Designing an antibody Fv against ribosomal protein uL23

The target is large ribosomal subunit protein uL23 from Euryarchaeota: MKVKMILKRPVASEKAVLEMEKNVVYFIVDKNARKDEIKDEFEEIYGVKVEKVNTILTFKGEKKAMVRLSDKYKAEDIATKLGIV

The starting Fv, numbered sequentially along each chain, is: VH: DVQLQESGPSLVKPSQTLSLTCSVTGDSISNRSWSWIRKFPGNRLEYMGYVSSIGFTFYNPSLKSRISITRDTSKNQYYLDLNSVTTEDTATYYCANYLPRYWGQGTLVTVSA VL: DIVLTQSPATLSVTPGNSVSLSCRASQSVGSDLHWYQQKSHESPRLLIKYASNRLSGIPSRFRGRGRGTRFRLSINSVETEDFGMYFCQQDKSDIFTFGGGTKLEIK

A model of the two together, with the target as the first chain:
Amino acid sequence: MKVKMILKRPVASEKAVLEMEKNVVYFIVDKNARKDEIKDEFEEIYGVKVEKVNTILTFKGEKKAMVRLSDKYKAEDIATKLGIV
Amino acid sequence: DVQLQESGPSLVKPSQTLSLTCSVTGDSISNRSWSWIRKFPGNRLEYMGYVSSIGFTFYNPSLKSRISITRDTSKNQYYLDLNSVTTEDTATYYCANYLPRYWGQGTLVTVSA
Amino acid sequence: DIVLTQSPATLSVTPGNSVSLSCRASQSVGSDLHWYQQKSHESPRLLIKYASNRLSGIPSRFRGRGRGTRFRLSINSVETEDFGMYFCQQDKSDIFTFGGGTKLEIK
């Protein structure tokens, strides 16, 4: 079975950076992706536990995911590896 | 299609290091987290640990000082090293992805003098 | 560690009858409980994710339910291909654990 990429790119806006203090990482994801699929792929790629995923459709028609990590993991560590801080 | 194949010795002596290789095809190992799982005689499964796409590792505390999981992205392989083995480490060893969903065929490793 | 206790250890059934397998967690795992099938000489096969989400290609006779500490896997009208081991697994905690399994065998 081929792996389908649900996570497209991180978001580095001012709000996204501020939300890292709440242990949240912002990603643009496939517009048809469900929250459980986003959680699975995020955990699968980064090897961390996701506590919660919220999604919103942007005005550009993209789906933005707000991925909150379990307290044992730091959103800043992910952001550093992705080069967004 | 993601496929995983374990390779390594089938017999290891006590106190030695058990070293296994997982060869992955159908995806780059840098895109996912990869795990080792073993099944003991009697059908008990144990999640041993994983290595993530960003180099984070997690090891089951029961194996803490004995286990190492590493990878070589140029060969699209990742590895299990289990130090100081005893006969209680005799098991079928599987490589798999993090969740897991994709499993190798498994390789029986016997630890015996 | 979150301990998963599966019951019964062995379940004998005549093909065509229905069965229910139990998995209990020592503490809440929410819906982060998954079901695997393993036939002799095969690798485990994921059937159900998140307690109730059947994977593509898994027959509809397999149904999962539960949340928190109590979970069940039901198999309606068991077929001969269904015999084997069934494991539950949790990934709520950092240490993923499996249940001890239920052997489904022909009566």
């Amino acid at each position: 079975m081929k792996v389908k990429m649900i996570l497209k790119r991180p978001v580095a806006s001012e709000k996204a950076v501020l939300e890292m203090e709440k242990n949240v990482v912002y990603f643009i994801v496939d517009k048809n992706a469900r929250k459980d699929e986003i959680k699975d792929e995020f955990e699968e790629i980064y090897g961390v536990k996701v506590e919660k995923v919220n999604t919103i459709l942007t005005f550009k028609g993209e789906k933005k995911a707000m991925v909150r990590l379990s307290d044992k993991y730091k959103a800043e560590d992910i952001a550093t590896k992705l080069g967004i801080v | 299609d993601v496929q995983l194949q374990e390779s390594g010795p089938s017999l290891v002596k006590p106190s030695q290091t058990l070293s296994l290789t997982c060869s992955v095809t159908g995806d780059s190992i840098s895109n996912r987290s990869w795990s080792w799982i073993r099944k003991f005689p009697g059908n008990r499964l144990e999640y041993m640990g994983y290595v993530s796409s960003i180099g984070f590792t997690f090891y089951n505390p029961s194996l803490k000082s004995r286990i190492s999981i590493t990878r070589d992205t140029s060969k699209n392989q990742y590895y299990l090293d289990l130090n100081s083995v005893t006969t209680e480490d005799t098991a079928t060893y599987y490589c798999a992805n993090y969740l897991p969903r994709y499993w190798g065929q498994g390789t029986l490793v016997t630890v015996s003098a | 560690d979150i301990v998963l206790t599966q019951s019964p250890a062995t379940l004998s059934v005549t093909p065509g009858n229905s069965v229910s397998l139990s998995c209990r967690a020592s503490q809440s795992v929410g819906s982060d409980l998954h079901w695997y099938q393993q036939k002799s000489h095969e690798s485990p096969r994921l059937l159900i994710k998140y307690a109730s989400n059947r994977l593509s290609g898994i027959p509809s006779r397999f149904r999962g339910r539960g949340r928190g500490t109590r979970f069940r896997l039901s198999i309606n009208s068991v077929e001969t291909e269904d015999f084997g081991m069934y494991f539950c697994q949790q990934d709520k905690s950092d240490i993923f654990t499996f249940g001890g399994g239920t052997k489904l065998e022909i009566k």

All structures and effects on binding described here come from computational prediction, not from experiment.

1. Heavy-chain Y102V, in CDR-H3, is superior to the starting design by the score and becomes the incumbent. Tyrosine lies against target M1 and V3, whereas the shorter valine reaches only M1. Heavy-chain D27 now meets V3, R32 meets M1, and S53 forms a backbone hydrogen bond to target K81. The gain may come from these adjustments more than from valine itself.

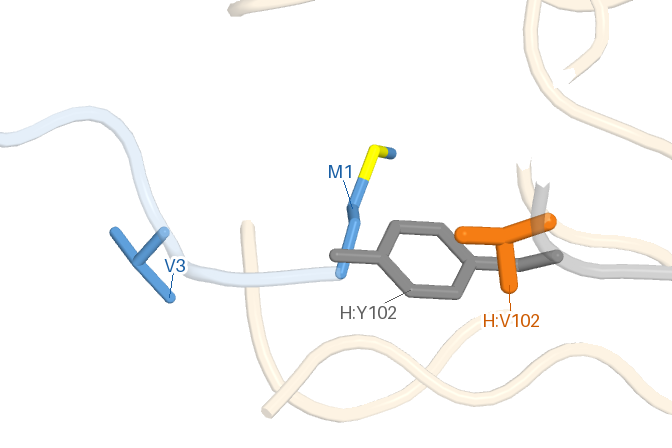
Heavy-chain Y102V beside target M1 and V3, with the old side chain gray, the new one orange and target residues blue. These views use one predicted model apiece and draw its polar contacts as dashes; the discussion ignores those that don't recur across predictions.

2. Heavy-chain N97L, in CDR-H3, is predicted to weaken binding greatly, and the incumbent stays. Asparagine touches target M1 and E44 and hydrogen-bonds to the latter, while leucine keeps only a packing contact with E44. The pose shifts, and heavy-chain V2 and R32 lose their packing against M1. In this setting the cost may lie in that displacement as much as in the missing bond.

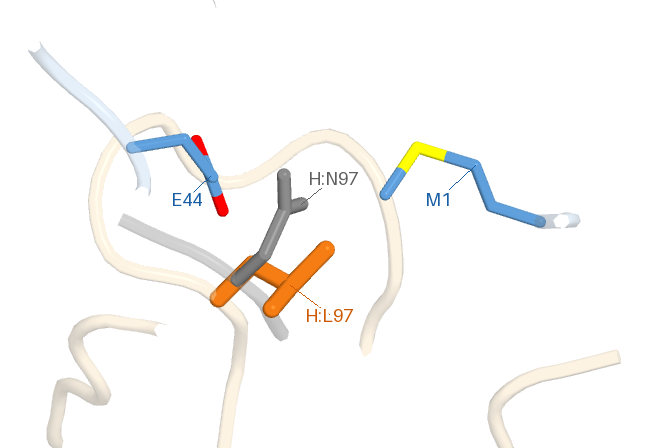
Heavy-chain N97L with target M1 and E44.

3. Heavy-chain S30G, in CDR-H1, leaves the score essentially unchanged and is not kept. Neither serine nor glycine makes a lasting contact with the target, so the mutation has little to disturb.

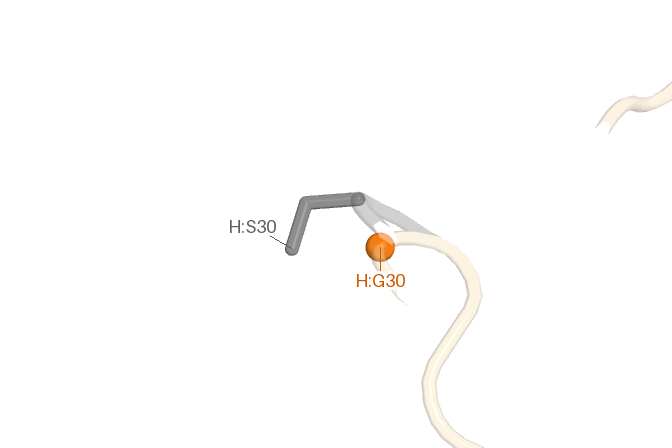
Heavy-chain S30G, with no target residue near enough to be drawn.

4. Heavy-chain I54F and N97L with light-chain D94P are together predicted to strengthen binding, and all three enter the incumbent. In CDR-H2, phenylalanine keeps isoleucine's contacts with target Y46 and K81 and extends to L82. L97 again gives up the hydrogen bond to target E44, but neighboring Y98 now bonds to the backbone of target V48, and L99 settles against target E43. In CDR-L3, proline trades a salt bridge with target K72 for glancing contacts. No single mutation can be credited from this variant, but leucine at 97 evidently depends on its context.

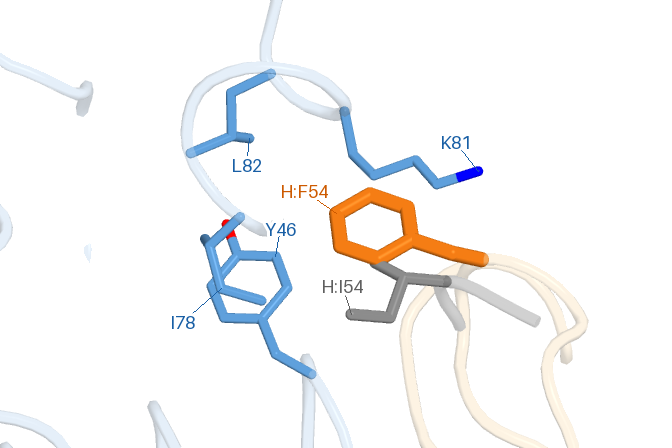
Heavy-chain I54F with target Y46, I78, K81 and L82.

5. Heavy-chain Y50Q, in CDR-H2, is inferior by the score and is dropped. Glutamine preserves tyrosine's hydrogen bond to the backbone of target G47 but no longer packs there, and heavy-chain Y98 loses its hold on target V48. Glycine leaves its backbone exposed to a flat ring, so the aromatic surface probably matters along with the bond.

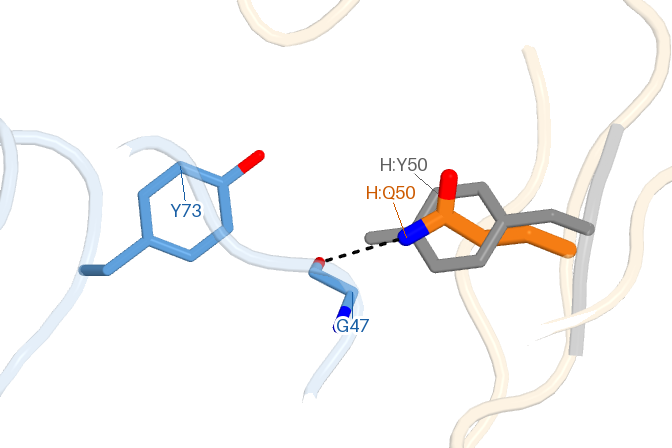
Heavy-chain Y50Q with target G47 and Y73.

6. With heavy-chain R101K, in CDR-H3, predicted binding weakens sharply, so arginine stays. Arginine forms a salt bridge with target D40, and lysine pairs with both D40 and E44. However, heavy-chain Y98 loses its backbone hydrogen bond to E44, and L99 no longer rests on that residue. The extra charge pair seems to come at the expense of the loop's fit.

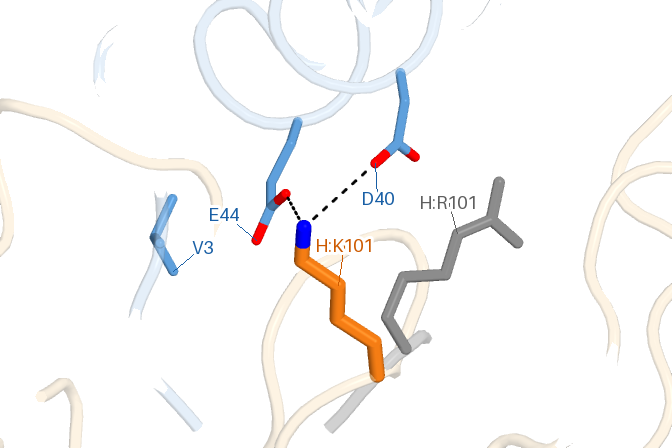
Heavy-chain R101K with target V3, D40 and E44.

7. Heavy-chain S53G, in CDR-H2, proves inferior by the score, and the incumbent stands. Serine hydrogen-bonds to the backbone of target I45, which glycine only grazes. Removing the hydroxyl probably costs an anchor near the end of the target's helix, and glycine may also loosen the loop.

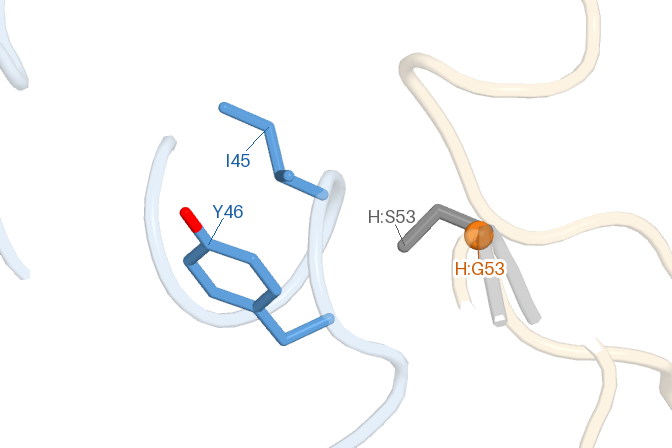
Heavy-chain S53G with target I45 and Y46.

8. Heavy-chain V102Y, which restores the original CDR-H3 residue, is predicted to strengthen binding and is carried forward. Valine has no stable target contact in the incumbent. Tyrosine reaches target M1, lying against it and hydrogen-bonding to its backbone, while heavy-chain V2 gains a backbone bond and L97 a packing contact there. The preference of variant 1 is thus reversed, presumably because the three intervening mutations change how the Fv meets the target's N-terminus.

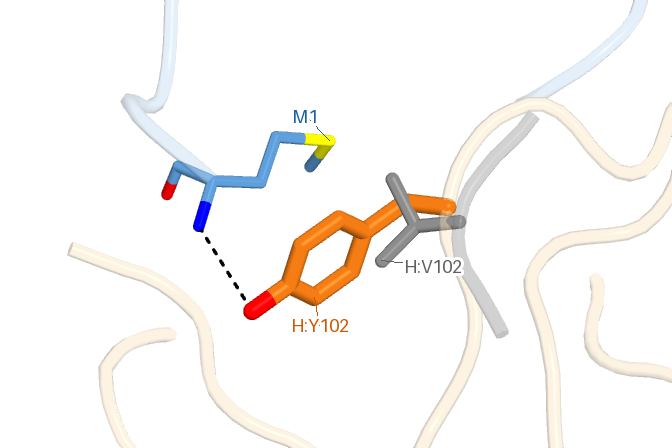
Heavy-chain V102Y with target M1.

9. The combination of heavy-chain F54I, L97N and Y98P is far inferior by the score and is discarded. I54 still meets target Y46 and K81, and N97 recovers its hydrogen bond to target E44. In CDR-H3, Y98 spreads over target E43, G47 and V48 and bonds to E44 and V48, whereas proline merely lies against E44. Proline lacks both an aromatic ring and a backbone NH, making it a plausible cause, although the three effects cannot be separated.

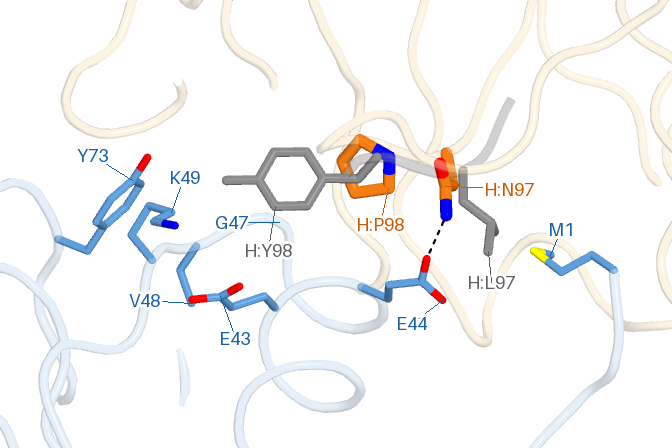
Heavy-chain Y98P and L97N with target M1, E43, E44, G47, V48, K49 and Y73.

10. Heavy-chain G26R and Y50I with light-chain Y50W are predicted to weaken binding severely, and none is kept. In the incumbent, heavy-chain G26 of CDR-H1 brushes target V3, and heavy-chain Y50 holds target G47. Light-chain Y50, in CDR-L2, covers target D36, K39 and D40 and hydrogen-bonds to D40. Both tyrosine hydroxyls disappear, but the variant cannot be placed reliably on the target, so its contacts offer no explanation.

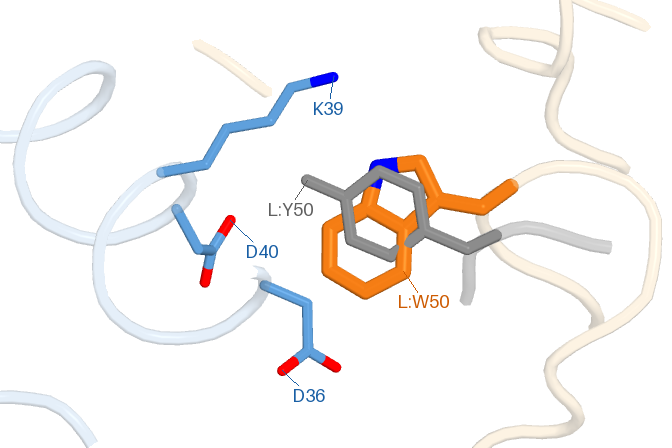
Light-chain Y50W with target D36, K39 and D40.

11. Light-chain P94D, a reversion in CDR-L3, is greatly inferior by the score, and proline remains. Proline only skims target K49, K72 and Y73, while aspartate regains the salt bridge with K72. Yet light-chain F96 loses contact with target K49, and heavy-chain Y102 loses its bond to target M1. This isolated change supports proline in the present background, perhaps because its rigid ring shapes the loop in a way that outweighs an exposed ion pair.

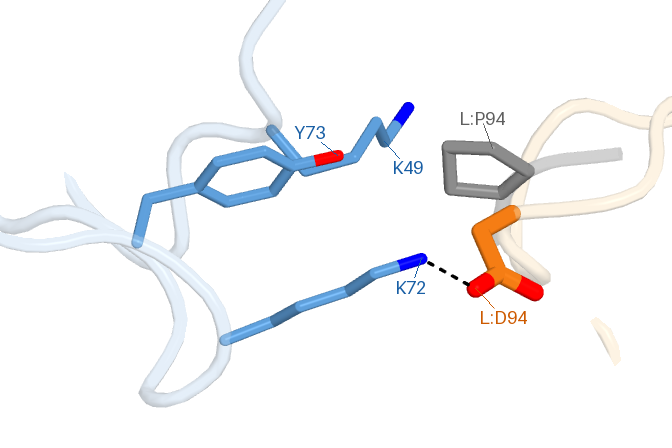
Light-chain P94D with target K49, K72 and Y73.

12. Light-chain N53T, in CDR-L2, has no appreciable effect on predicted binding, and the incumbent is retained. Asparagine makes only a marginal contact with target D36, and threonine makes no steady one. The position appears to be peripheral.

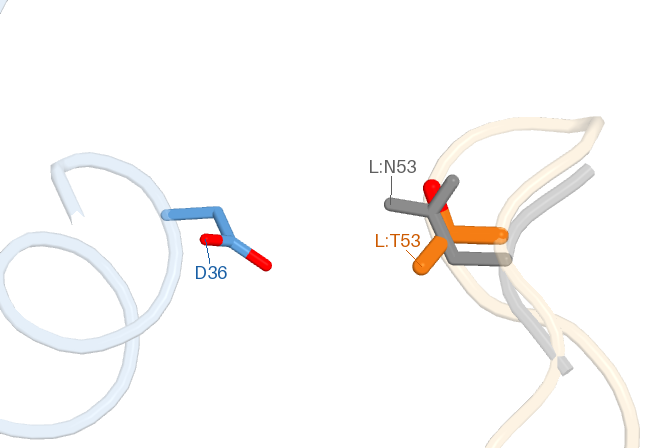
Light-chain N53T with target D36.

13. Light-chain D91G, in CDR-L3, is predicted to weaken binding substantially and is rejected. Aspartate forms a salt bridge and a backbone hydrogen bond with target K49, though it sits near the like charge of target E43. Glycine keeps only the backbone bond. Neither relief from that repulsion nor a new bridge from light-chain D32 to target K49 compensates, suggesting that the placement of this carboxylate matters, or that glycine makes the loop too flexible.

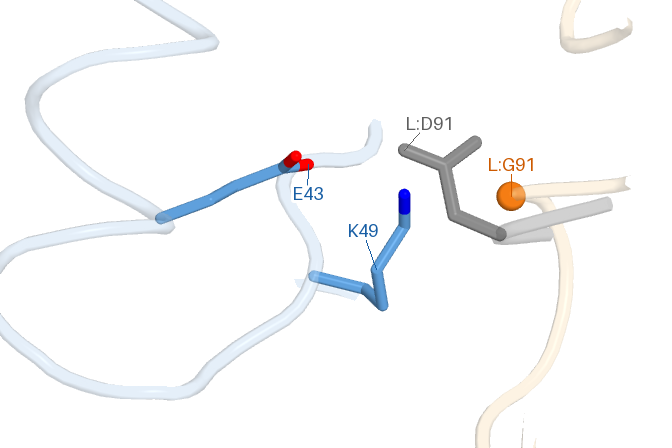
Light-chain D91G with target E43 and K49.

14. Heavy-chain D27M, in CDR-H1, is about level with the incumbent by the score and is not adopted. Methionine packs against target V3, which aspartate scarcely reaches, and heavy-chain R32 gains a salt bridge with target E41. The pairings are chemically sensible, and the contacts do not explain why they bring no benefit.

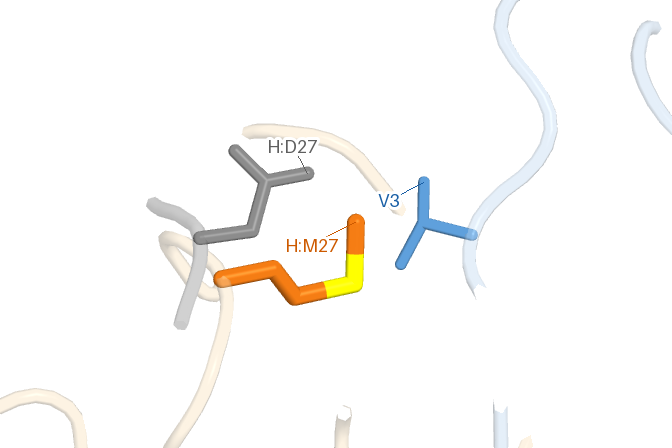
Heavy-chain D27M with target V3.

15. Heavy-chain R32M and F56G with light-chain D91K are far inferior by the score, leaving the incumbent in place. In CDR-H1, methionine turns arginine's loose contacts into packing against target V3, K4, E44 and I45. Position 56, in CDR-H2, has no steady target contact in either form. Light-chain K91 loses the salt bridge and brings a positive charge near target K49. That loss echoes variant 13, although the other mutations may contribute.

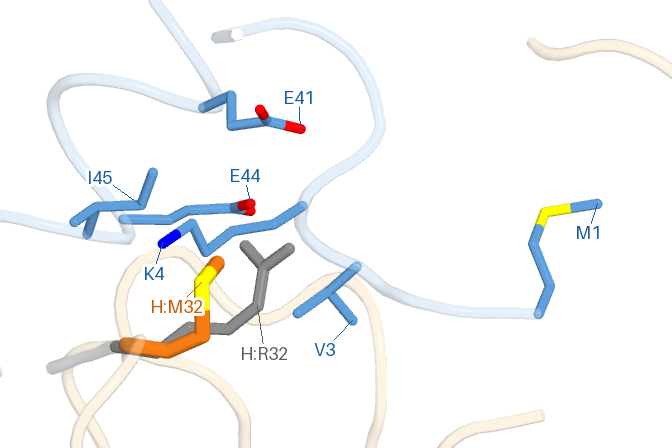
Heavy-chain R32M with target M1, V3, K4, E41, E44 and I45.

16. Heavy-chain D27P, L97S and Y98L are jointly predicted to weaken binding and are set aside. Proline gives up a faint contact with target V3. S97 hydrogen-bonds to target E44 but lacks leucine's packing against it and target M1. L98 keeps the backbone bond to E44 and the contact with target G47, but loses target E43 and V48. Smaller CDR-H3 side chains may fill this surface less well, though no mutation is isolated.

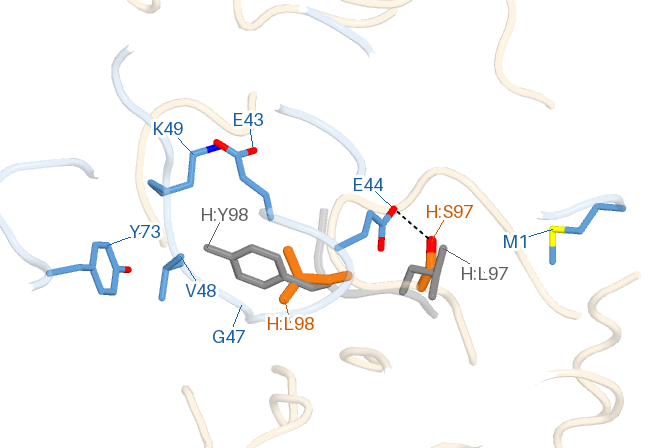
Heavy-chain Y98L and L97S with target M1, E43, E44, G47, V48, K49 and Y73.

17. Heavy-chain Y50T, F56Y and L97R together are markedly inferior by the score, and the incumbent holds. Threonine loses tyrosine's bond and packing at target G47, and position 56 remains out of steady contact. R97 forms a salt bridge with target E44 in place of leucine's packing, while heavy-chain V2 lets go of target M1 and V3. Blame cannot be assigned, but as in variant 6, an added charge pair with E44 accompanies a poorer result.

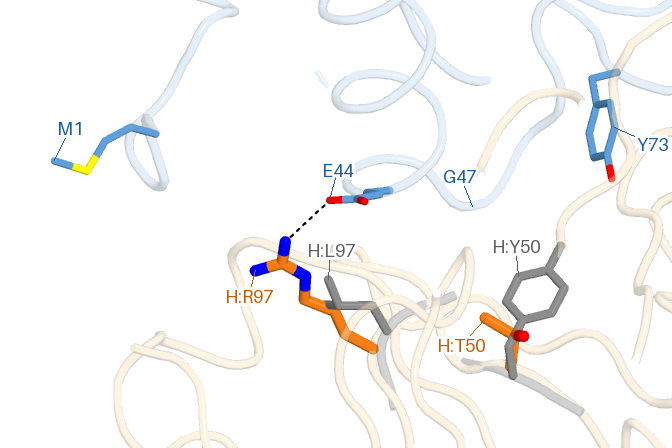
Heavy-chain L97R and Y50T with target M1, E44, G47 and Y73.

The best design overall is variant 8, which differs from the start by heavy-chain I54F and N97L and light-chain D94P. It is far superior to the start by the score, and its interface is predicted with confidence.

Its sequence is: VH: DVQLQESGPSLVKPSQTLSLTCSVTGDSISNRSWSWIRKFPGNRLEYMGYVSSFGFTFYNPSLKSRISITRDTSKNQYYLDLNSVTTEDTATYYCALYLPRYWGQGTLVTVSA VL: DIVLTQSPATLSVTPGNSVSLSCRASQSVGSDLHWYQQKSHESPRLLIKYASNRLSGIPSRFRGRGRGTRFRLSINSVETEDFGMYFCQQDKSPIFTFGGGTKLEIK

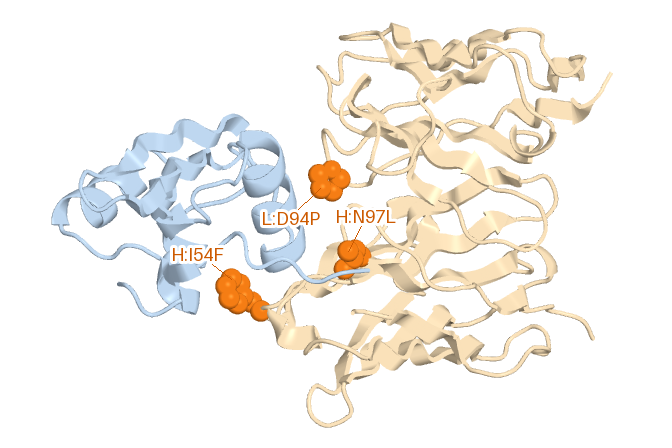
The final complex, with the target pale blue, the binder pale orange and the side chains that differ from the start as orange spheres.

The predictions favor a binder that fits closely around target E43 to V48, where a helix runs into a loop and offers backbone groups for hydrogen bonding. Heavy-chain Y50 and Y98 supply aromatic surface and hydrogen bonds there, S33 and S53 add small polar anchors, and L99 packs alongside. Heavy-chain F54 covers target Y46 and K81, though its individual contribution is untested. Target M1 is held by heavy-chain V2, L97 and Y102, with leucine and tyrosine favored only in the company of the other retained mutations.

On the charged surface, the predictions favor arginine at heavy-chain 101 facing target D40, and aspartate at light-chain 91 facing target K49. Light-chain D32 and K49 add charge pairs with target K39 and with D36 and D40, respectively, and light-chain Y50 lies across the same patch. At light-chain 94, proline is preferred to an acid aimed at target K72.

The changes to avoid are those that remove the ring at heavy-chain 50 or 98, the hydroxyl at heavy-chain 53 or the acid at light-chain 91, and those that add a salt bridge to target E44 at the cost of surrounding contacts. The substitutions tried singly at heavy-chain 27 and 30 and light-chain 53 make little predicted difference.